A lone methionine sits among mostly polar neighbours at the binding site of the DUF4767 domain-containing protein from Lactobacillus gallinarum. It lies in a helix, and the rest of the site draws largely on strands and on loops rich in aspartate and glutamine.

Target sequence: MQKKNNRQSSDKNTKSGTEDTSKLSWNDSKEEKLSDFMSDFGDKMDQDYDEYTGDEQLKTRAGEEYPDIFKDGKMKLVDDSDKDADEGESIDIGWDPELKKKYDYQVVSIFNYNGDDAEQHITYLFCVHDNQPIVLVDQTTNENYIAVKETANKDVKTGFADIINVDDTDDD

Starting design, a 75-residue minibinder: MTLRELRKEVYEKYSEEEKEELKKEFIEAYKKQPFSFPKNESDKELENIFNGGPVENEEELEFLKEFYKKVLKRR

This is the structural model for those sequences.
Amino acid sequence: MQKKNNRQSSDKNTKSGTEDTSKLSWNDSKEEKLSDFMSDFGDKMDQDYDEYTGDEQLKTRAGEEYPDIFKDGKMKLVDDSDKDADEGESIDIGWDPELKKKYDYQVVSIFNYNGDDAEQHITYLFCVHDNQPIVLVDQTTNENYIAVKETANKDVKTGFADIINVDDTDDD
Amino acid sequence: MTLRELRKEVYEKYSEEEKEELKKEFIEAYKKQPFSFPKNESDKELENIFNGGPVENEEELEFLKEFYKKVLKRR
């Protein structure tokens, strides 16, 4: 009894190299890993995050409701530390956890921490853009536009990238 | 002391006008701090951090705590 087909199919080993052509996926296993990561991160920061679970809107201290807020068209990406939200670029962003390319920025997970005072919050938007993971942060206190920036935290950026890049050949 | 305890002591020690001057001082000190990450906060966001709003990086949390400790030692 021989297993030559197994040894000869080294083409599948090339796929394990994780770069280039793999389409990213999102599922409950990855969501659970991200939730565990953000719980640990929250403990480190003394900022206990709440996760959007698909049922009730995640309400920020600033009065924003995720993911409904994406429909208002008020989100702007700010790429300069001294810019206000109205100086940013409008982005096509929305809730798309199945990664069906419904938006340029496809949000797969949302976490929020509300501070003690009115309007204090930090909201992490875990996104895919151009087939790459990107983490956007909303700390807006101004309700006219919502300014999002790429996270300044390397551990959060790397943590999300590591989770979403897992090969899910047999997962749901 | 926790950040909340430090903040409460600062708020008890200083008037509203004095706290506005401390915010300006905080913002200037923050901008000079050699953080290990790219700074990406507006002045408005830095005021929120001074008021105890949440931060992304542990270095910011520690910087704010040290700032509060410094101003509490003032006569």
């Amino acid at each position: 009894m021989q297993k030559k087909n197994n040894r000869q199919s080294s083409d599948k080993n090339t796929k394990s190299g994780t770069e280039d052509t793999s389409k990213l996926s999102w599922n409950d296993s990855k969501e659970e890993k991200l939730s565990d990561f953000m719980s640990d991160f929250g403990d480190k920061m003394d900022q206990d995050y709440d996760e959007y679970t698909g049922d009730e809107q995640l309400k920020t201290r600033a009065g924003e409701e995720y993911p409904d807020i994406f429909k208002d068209g008020k989100m702007k990406l700010v790429d300069d530390s001294d810019k206000d939200a109205d100086e940013g670029e409008s982005i096509d962003i929305g809730w798309d956890p199945e990664l069906k390319k419904k938006y340029d920025y496809q949000v797969v997970s949302i976490f929020n921490y509300n501070g003690d005072d009115a309007e204090q919050h930090i909201t992490y938007l875990f996104c895919v853009h151009d087939n790459q993971p990107i983490v956007l942060v909303d700390q807006t206190t101004n309700e006219n536009y919502i300014a999002v920036k790429e996270t300044a935290n390397k551990d959060v950026k790397t943590g999300f990238a590591d989770i979403i890049n897992v090969d899910d050949t047999d997962d749901d | 002391m926790t950040l909340r305890e430090l903040r409460k002591e600062v708020y008890e020690k200083y008037s509203e006008e004095e706290k506005e001057e401390l915010k300006k001082e905080f913002i200037e000190a923050y901008k000079k701090q050699p953080f290990s990450f790219p700074k990406n906060e507006s002045d408005k966001e830095l005021e929120n951090i001074f008021n105890g709003g949440p931060v992304e990086n542990e270095e910011e949390l520690e910087f704010l705590k040290e700032f509060y400790k410094k101003v509490l030692k003032r006569r």

Every structure here is modelled rather than measured, so each effect on binding is a prediction.

At the start, the binder's P54 rests against the target's Y113, Q120, H121 and I122, and the binder's E56 hydrogen-bonds to the target's T151, A152 and N153. The binder's R4, R7 and E45 add salt bridges. Each trial makes its swaps in the baseline, the best design so far.

## Trial 1: V55D

With V55D, predicted engagement of the target wanes sharply. This binder loop residue hydrogen-bonds to the target's Q47 through its backbone, and aspartate keeps that bond, but the neighbouring binder residue E56 loses contact with the target's V137. A charge may be poorly accommodated near the target's hydrophobic M45 and I122. Valine stays.

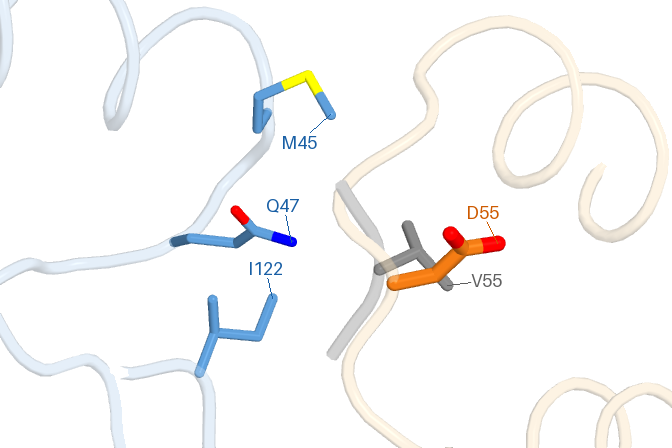
V55D near the target's M45, Q47 and I122, with the old side chain in gray, the new one in orange and target residues in blue. Each close-up shows one of several predicted models, with close polar atoms joined by dashes; the text goes by what most predictions agree on, which may be fewer bonds.

## Trial 2: V55I

V55I yields a binder expected to grip the target less firmly than the baseline. Isoleucine keeps the bond to the target's Q47 and reaches its M45. However, the binder's P54 loses its backbone hydrogen bond to the target's Q139, and its E56 shifts from the target's V137 and A152 toward I122. Even one extra carbon appears to unsettle the loop, and the swap is dropped.

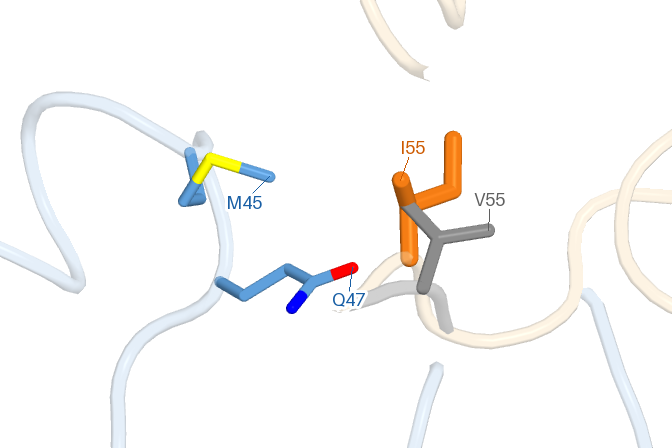
V55I beside the target's M45 and Q47.

## Trial 3: S36A and E45D

Predicted binding after S36A and E45D is reduced. The binder's helical S36 only grazes the target's K154, and alanine makes no lasting contact. One helix later, E45 forms a salt bridge with the target's K149 that the shorter aspartate does not keep. Lost reach is a plausible cause, but the swaps are not tested separately. Neither is kept.

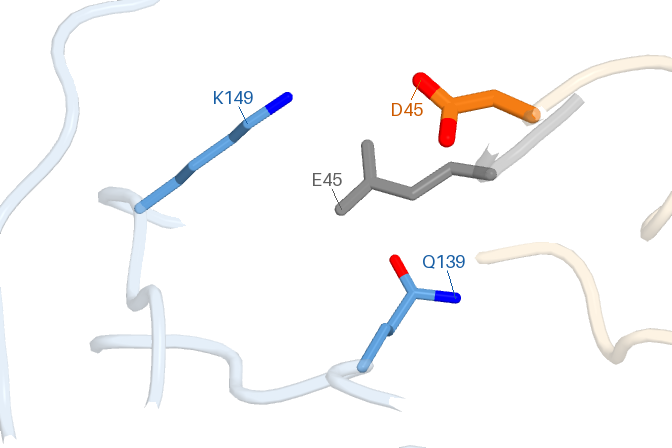
E45D with the target's Q139 and K149.

## Trial 4: L61A

L61A renders the binder far less potent in the prediction. Leucine, in the binder's fifth helix, only brushes the target's M45, as does alanine. The losses lie elsewhere, including the contacts of the binder's P54 with the target's Q139 and of its E56 with the target's V137. A bulky side chain here may brace the preceding loop, so leucine remains.

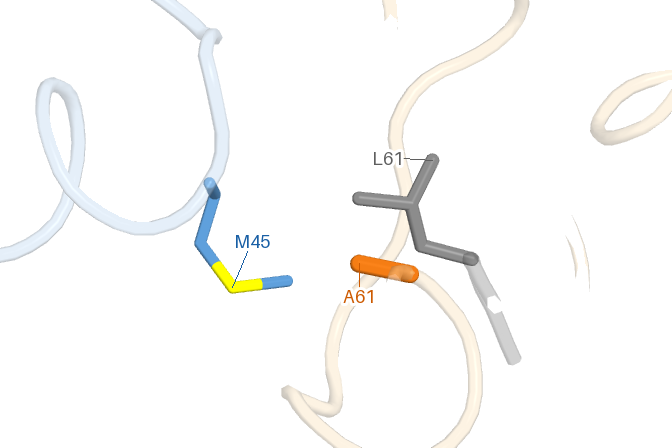
L61A next to the target's M45.

## Trial 5: V55F

The computed consequence of V55F is weakened binding. The backbone bond to the target's Q47 survives, but the ring gains no contact of its own. The binder's E56 parts from the target's A152, and the binder's E45 loses its salt bridge. Valine again stays: all three replacements disturb E56, suggesting that a small, uncharged side chain seats the loop best.

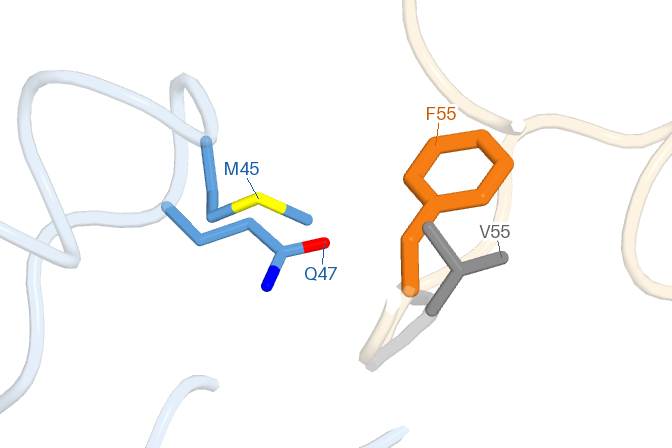
V55F alongside the target's M45 and Q47.

## Trial 6: K44N

With K44N included, the binder is expected to underperform the baseline. This lysine, in the binder's fourth helix, makes only glancing contact with the target's T141, and asparagine makes none that lasts. The contacts do little to explain the result, though removing a positive charge near an acidic target, or introducing a poorer helix former, could contribute. The swap is discarded.

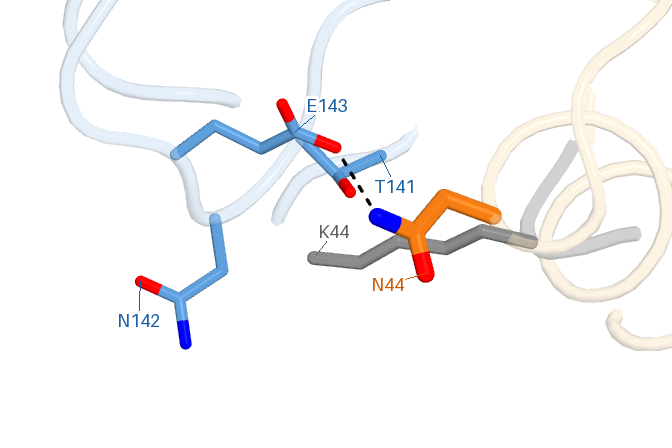
K44N near the target's T141, N142 and E143.

## Trial 7: E56D and N57E

Modelled engagement of the target falls steeply with E56D and N57E. In the baseline, the binder's E56 lies against the target's V137, T151 and A152, hydrogen-bonding to T151 and the backbone of A152, while its N57 meets the target's N153. The variant cannot be placed reliably, so its contacts are unknown. Aspartate may be too short, or the added charge unwelcome. Both swaps are dropped.

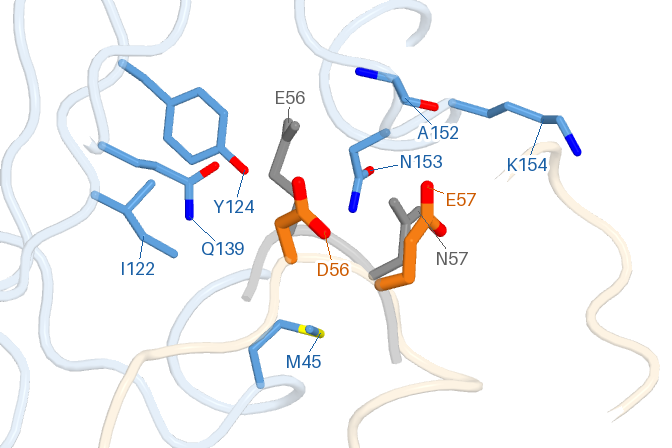
E56D and N57E among the target's M45, I122, Y124, Q139, A152, N153 and K154.

## Trial 8: E41S and P54I

E41S and P54I yield a binder predicted to grip about as firmly as the baseline. Serine gives up the binder loop's faint contact with the target's S81 and D82. Isoleucine reproduces proline's packing against the target's Y113, Q120, H121 and I122, and its backbone bond to Q139, so this spot seems to accept another nonpolar side chain. The salt bridges from the binder's R4, R7 and E45 disappear without evident net cost. The baseline is unchanged.

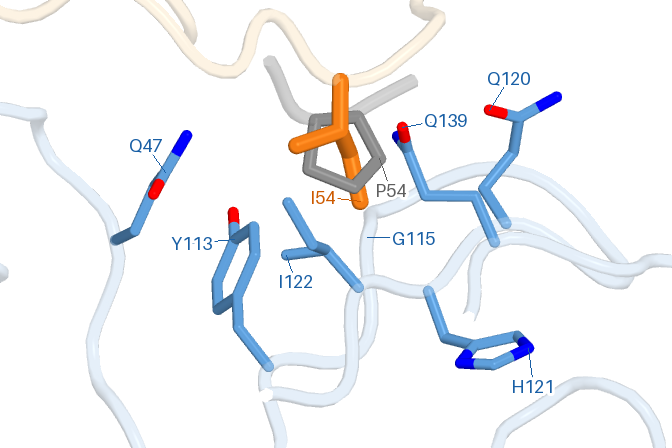
P54I surrounded by the target's Q47, Y113, G115, Q120, H121, I122 and Q139.

## Trial 9: G53K

Predicted binding after G53K is improved. Glycine, in the binder's central loop, scarcely meets the target's Q120, whereas lysine lies against the target's Q139. Its long chain probably fills unused space, and its charge may suit the acidic surroundings. The salt bridge to the target's K149 also passes from the binder's E45 to its E56. This variant becomes the baseline.

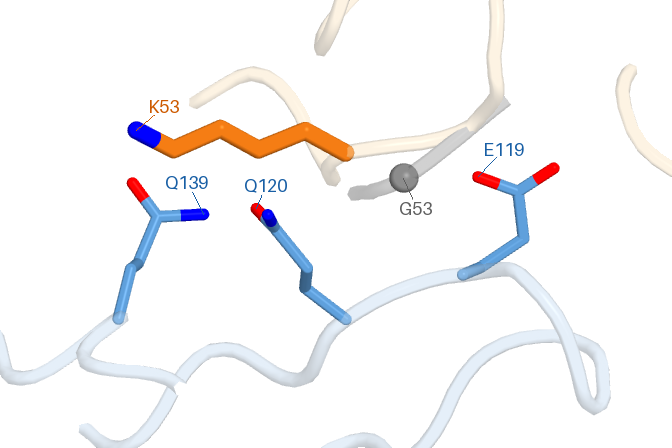
G53K with the target's E119, Q120 and Q139.

## Trial 10: P54G

P54G renders the binder much less potent, as modelled. Glycine loses proline's packing against the target's Y113, H121 and I122 and the backbone bond to Q139, leaving only light contact. The binder's K53 leaves the target's Q139, and its E56 turns toward the target's Y124, losing its bond to the backbone of A152. Since isoleucine is tolerated in trial 8, missing nonpolar bulk is the likely cause, perhaps with added flexibility. Proline is retained.

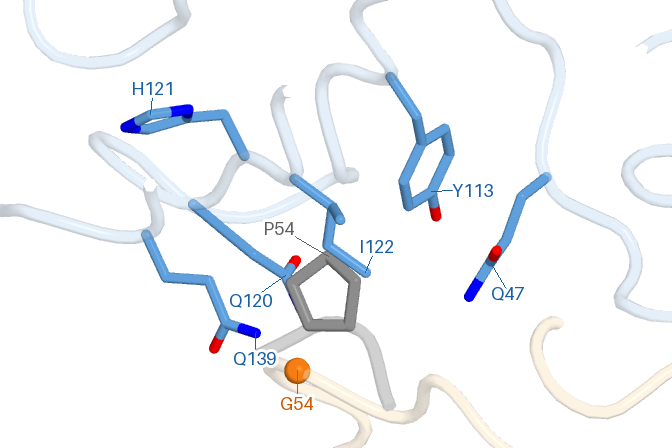
P54G amid the target's Q47, Y113, Q120, H121, I122 and Q139.

## Trial 11: T2H and N57L

The predicted consequence of T2H and N57L is strengthened binding. Near the binder's N-terminus, histidine rests against the target's D46 as threonine does. In the central loop, asparagine by now only skims the target's M45, A152 and N153, whereas leucine settles against A152 and N153. Closer nonpolar packing could explain the gain, but neither swap is isolated. Both enter the baseline.

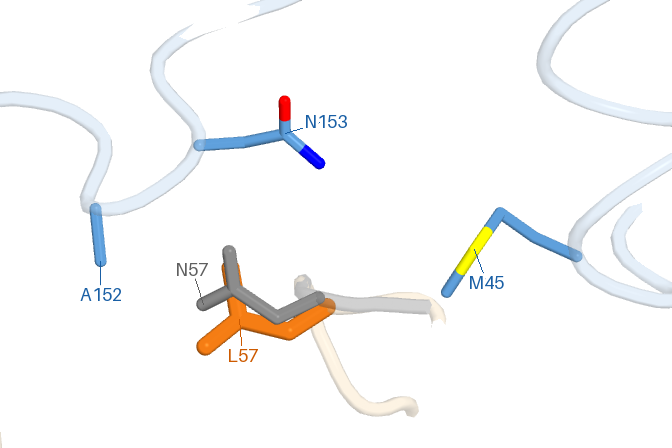
N57L beside the target's M45, A152 and N153.

## Trial 12: R4L and Y11H

With R4L and Y11H, both in its first helix, the binder is expected to track the baseline closely. Leucine keeps arginine's packing against the target's D116 but cannot form its salt bridge, and histidine loses tyrosine's slight contact with the target's D117. As in trial 8, that bridge seems dispensable, perhaps because water competes for the charges. Neither swap is carried forward.

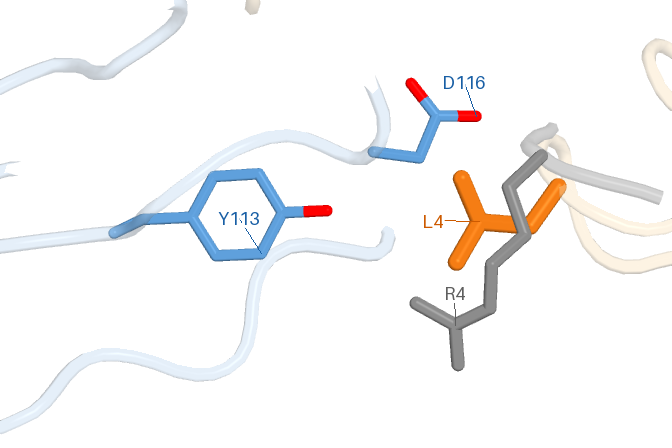
R4L near the target's Y113 and D116.

## Trial 13: E56K

Computed engagement of the target drops sharply with E56K, and the variant finds no dependable placement. The binder's glutamate accepts hydrogen bonds from the target's T151 and the backbone of A152, which lysine's positively charged amine cannot do. Together with trial 7, this suggests a need for both the carboxylate and the length of glutamate, which stays.

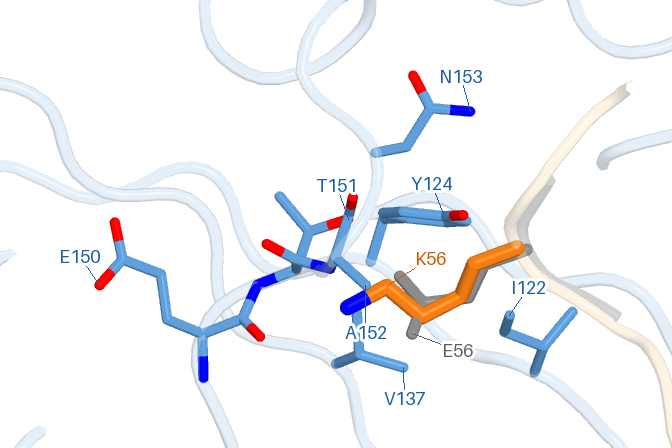
E56K, laid onto the earlier design's pose, with the target's I122, Y124, V137, E150, T151, A152 and N153.

## Trial 14: E47D

E47D yields a binder predicted to hold the target about as firmly as the baseline. Neither acid makes lasting contact from this position in the binder's fourth helix, and the charge is conserved. A new hydrogen bond from the binder's H2 to the backbone of the target's D46 brings no evident benefit. The baseline stands.

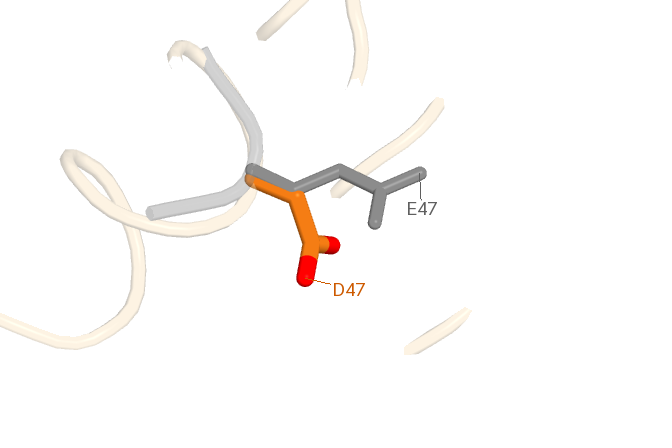
E47D, with no target residue close enough to be drawn.

## Trial 15: L61F

Predicted binding after L61F is essentially unchanged. The binder's leucine now lies against the target's M45, and phenylalanine covers both M45 and D46. In exchange, the binder's K65 loses its salt bridge to D46, and its E56 loses packing with the target's A152. Given the alanine result, this position appears to need hydrophobic bulk, with little to gain beyond leucine, which is kept.

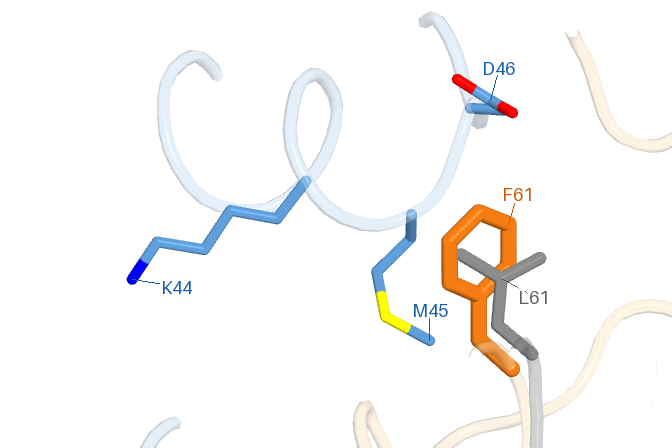
L61F by the target's K44, M45 and D46.

## Trial 16: K53G and L57D

K53G and L57D render the binder far less potent in the prediction. Glycine trades lysine's packing against the target's Q120 and Q139 for a backbone bond to Q120, and aspartate only grazes the target's M45 and N153. The binder's P54 and E56 also lose hydrogen bonds to the target's Q139 and T151, respectively. Reversing the gain of trial 9 probably contributes, as may an acid near the target's D155, but their shares are unknown. Both swaps are dropped.

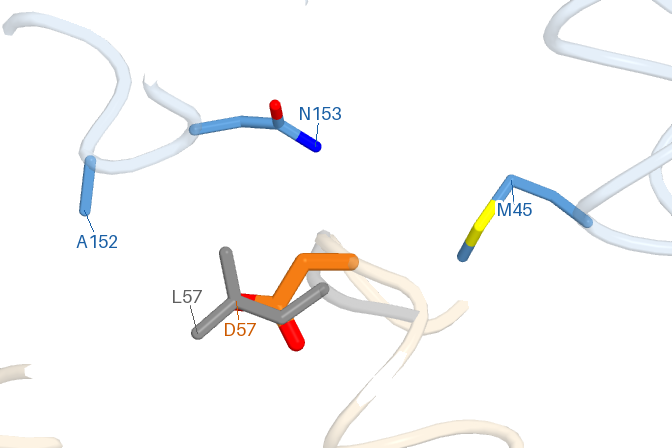
L57D near the target's M45, A152 and N153.

## What the target asks of a binder

The best design is that of trial 11, carrying T2H, G53K and N57L. It is predicted to bind far better than the starting design, with a confidently modelled interface.

Final design: MHLRELRKEVYEKYSEEEKEELKKEFIEAYKKQPFSFPKNESDKELENIFNGKPVELEEELEFLKEFYKKVLKRR

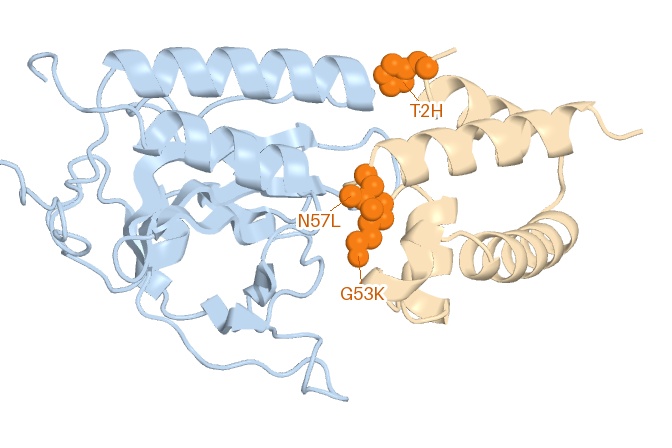
The whole final complex, with the target in pale blue, the binder in pale orange and side chains that differ from the start as orange spheres.

The predictions favor an interface carried by the binder's loop at positions 53 to 57. They prefer lysine to glycine at 53, against the target's Q120 and Q139, and nonpolar bulk at 54, proline or probably isoleucine, against its Y113, H121 and I122. Valine is the best residue tried at 55, and glutamate at 56, where it hydrogen-bonds to the target's T151 and A152. Leucine at 57 and histidine at 2 are supported only as a pair. Position 61 needs a large hydrophobic side chain beside the target's M45.

The models disfavor stripping the side chain at 54 or 61, enlarging or charging 55, reversing the charge at 56 and replacing the binder's K44 with asparagine. Acids at 57, and S36A with E45D, also fare poorly, though only combinations are tested. Peripheral salt bridges appear to matter less than the close fit of the central loop.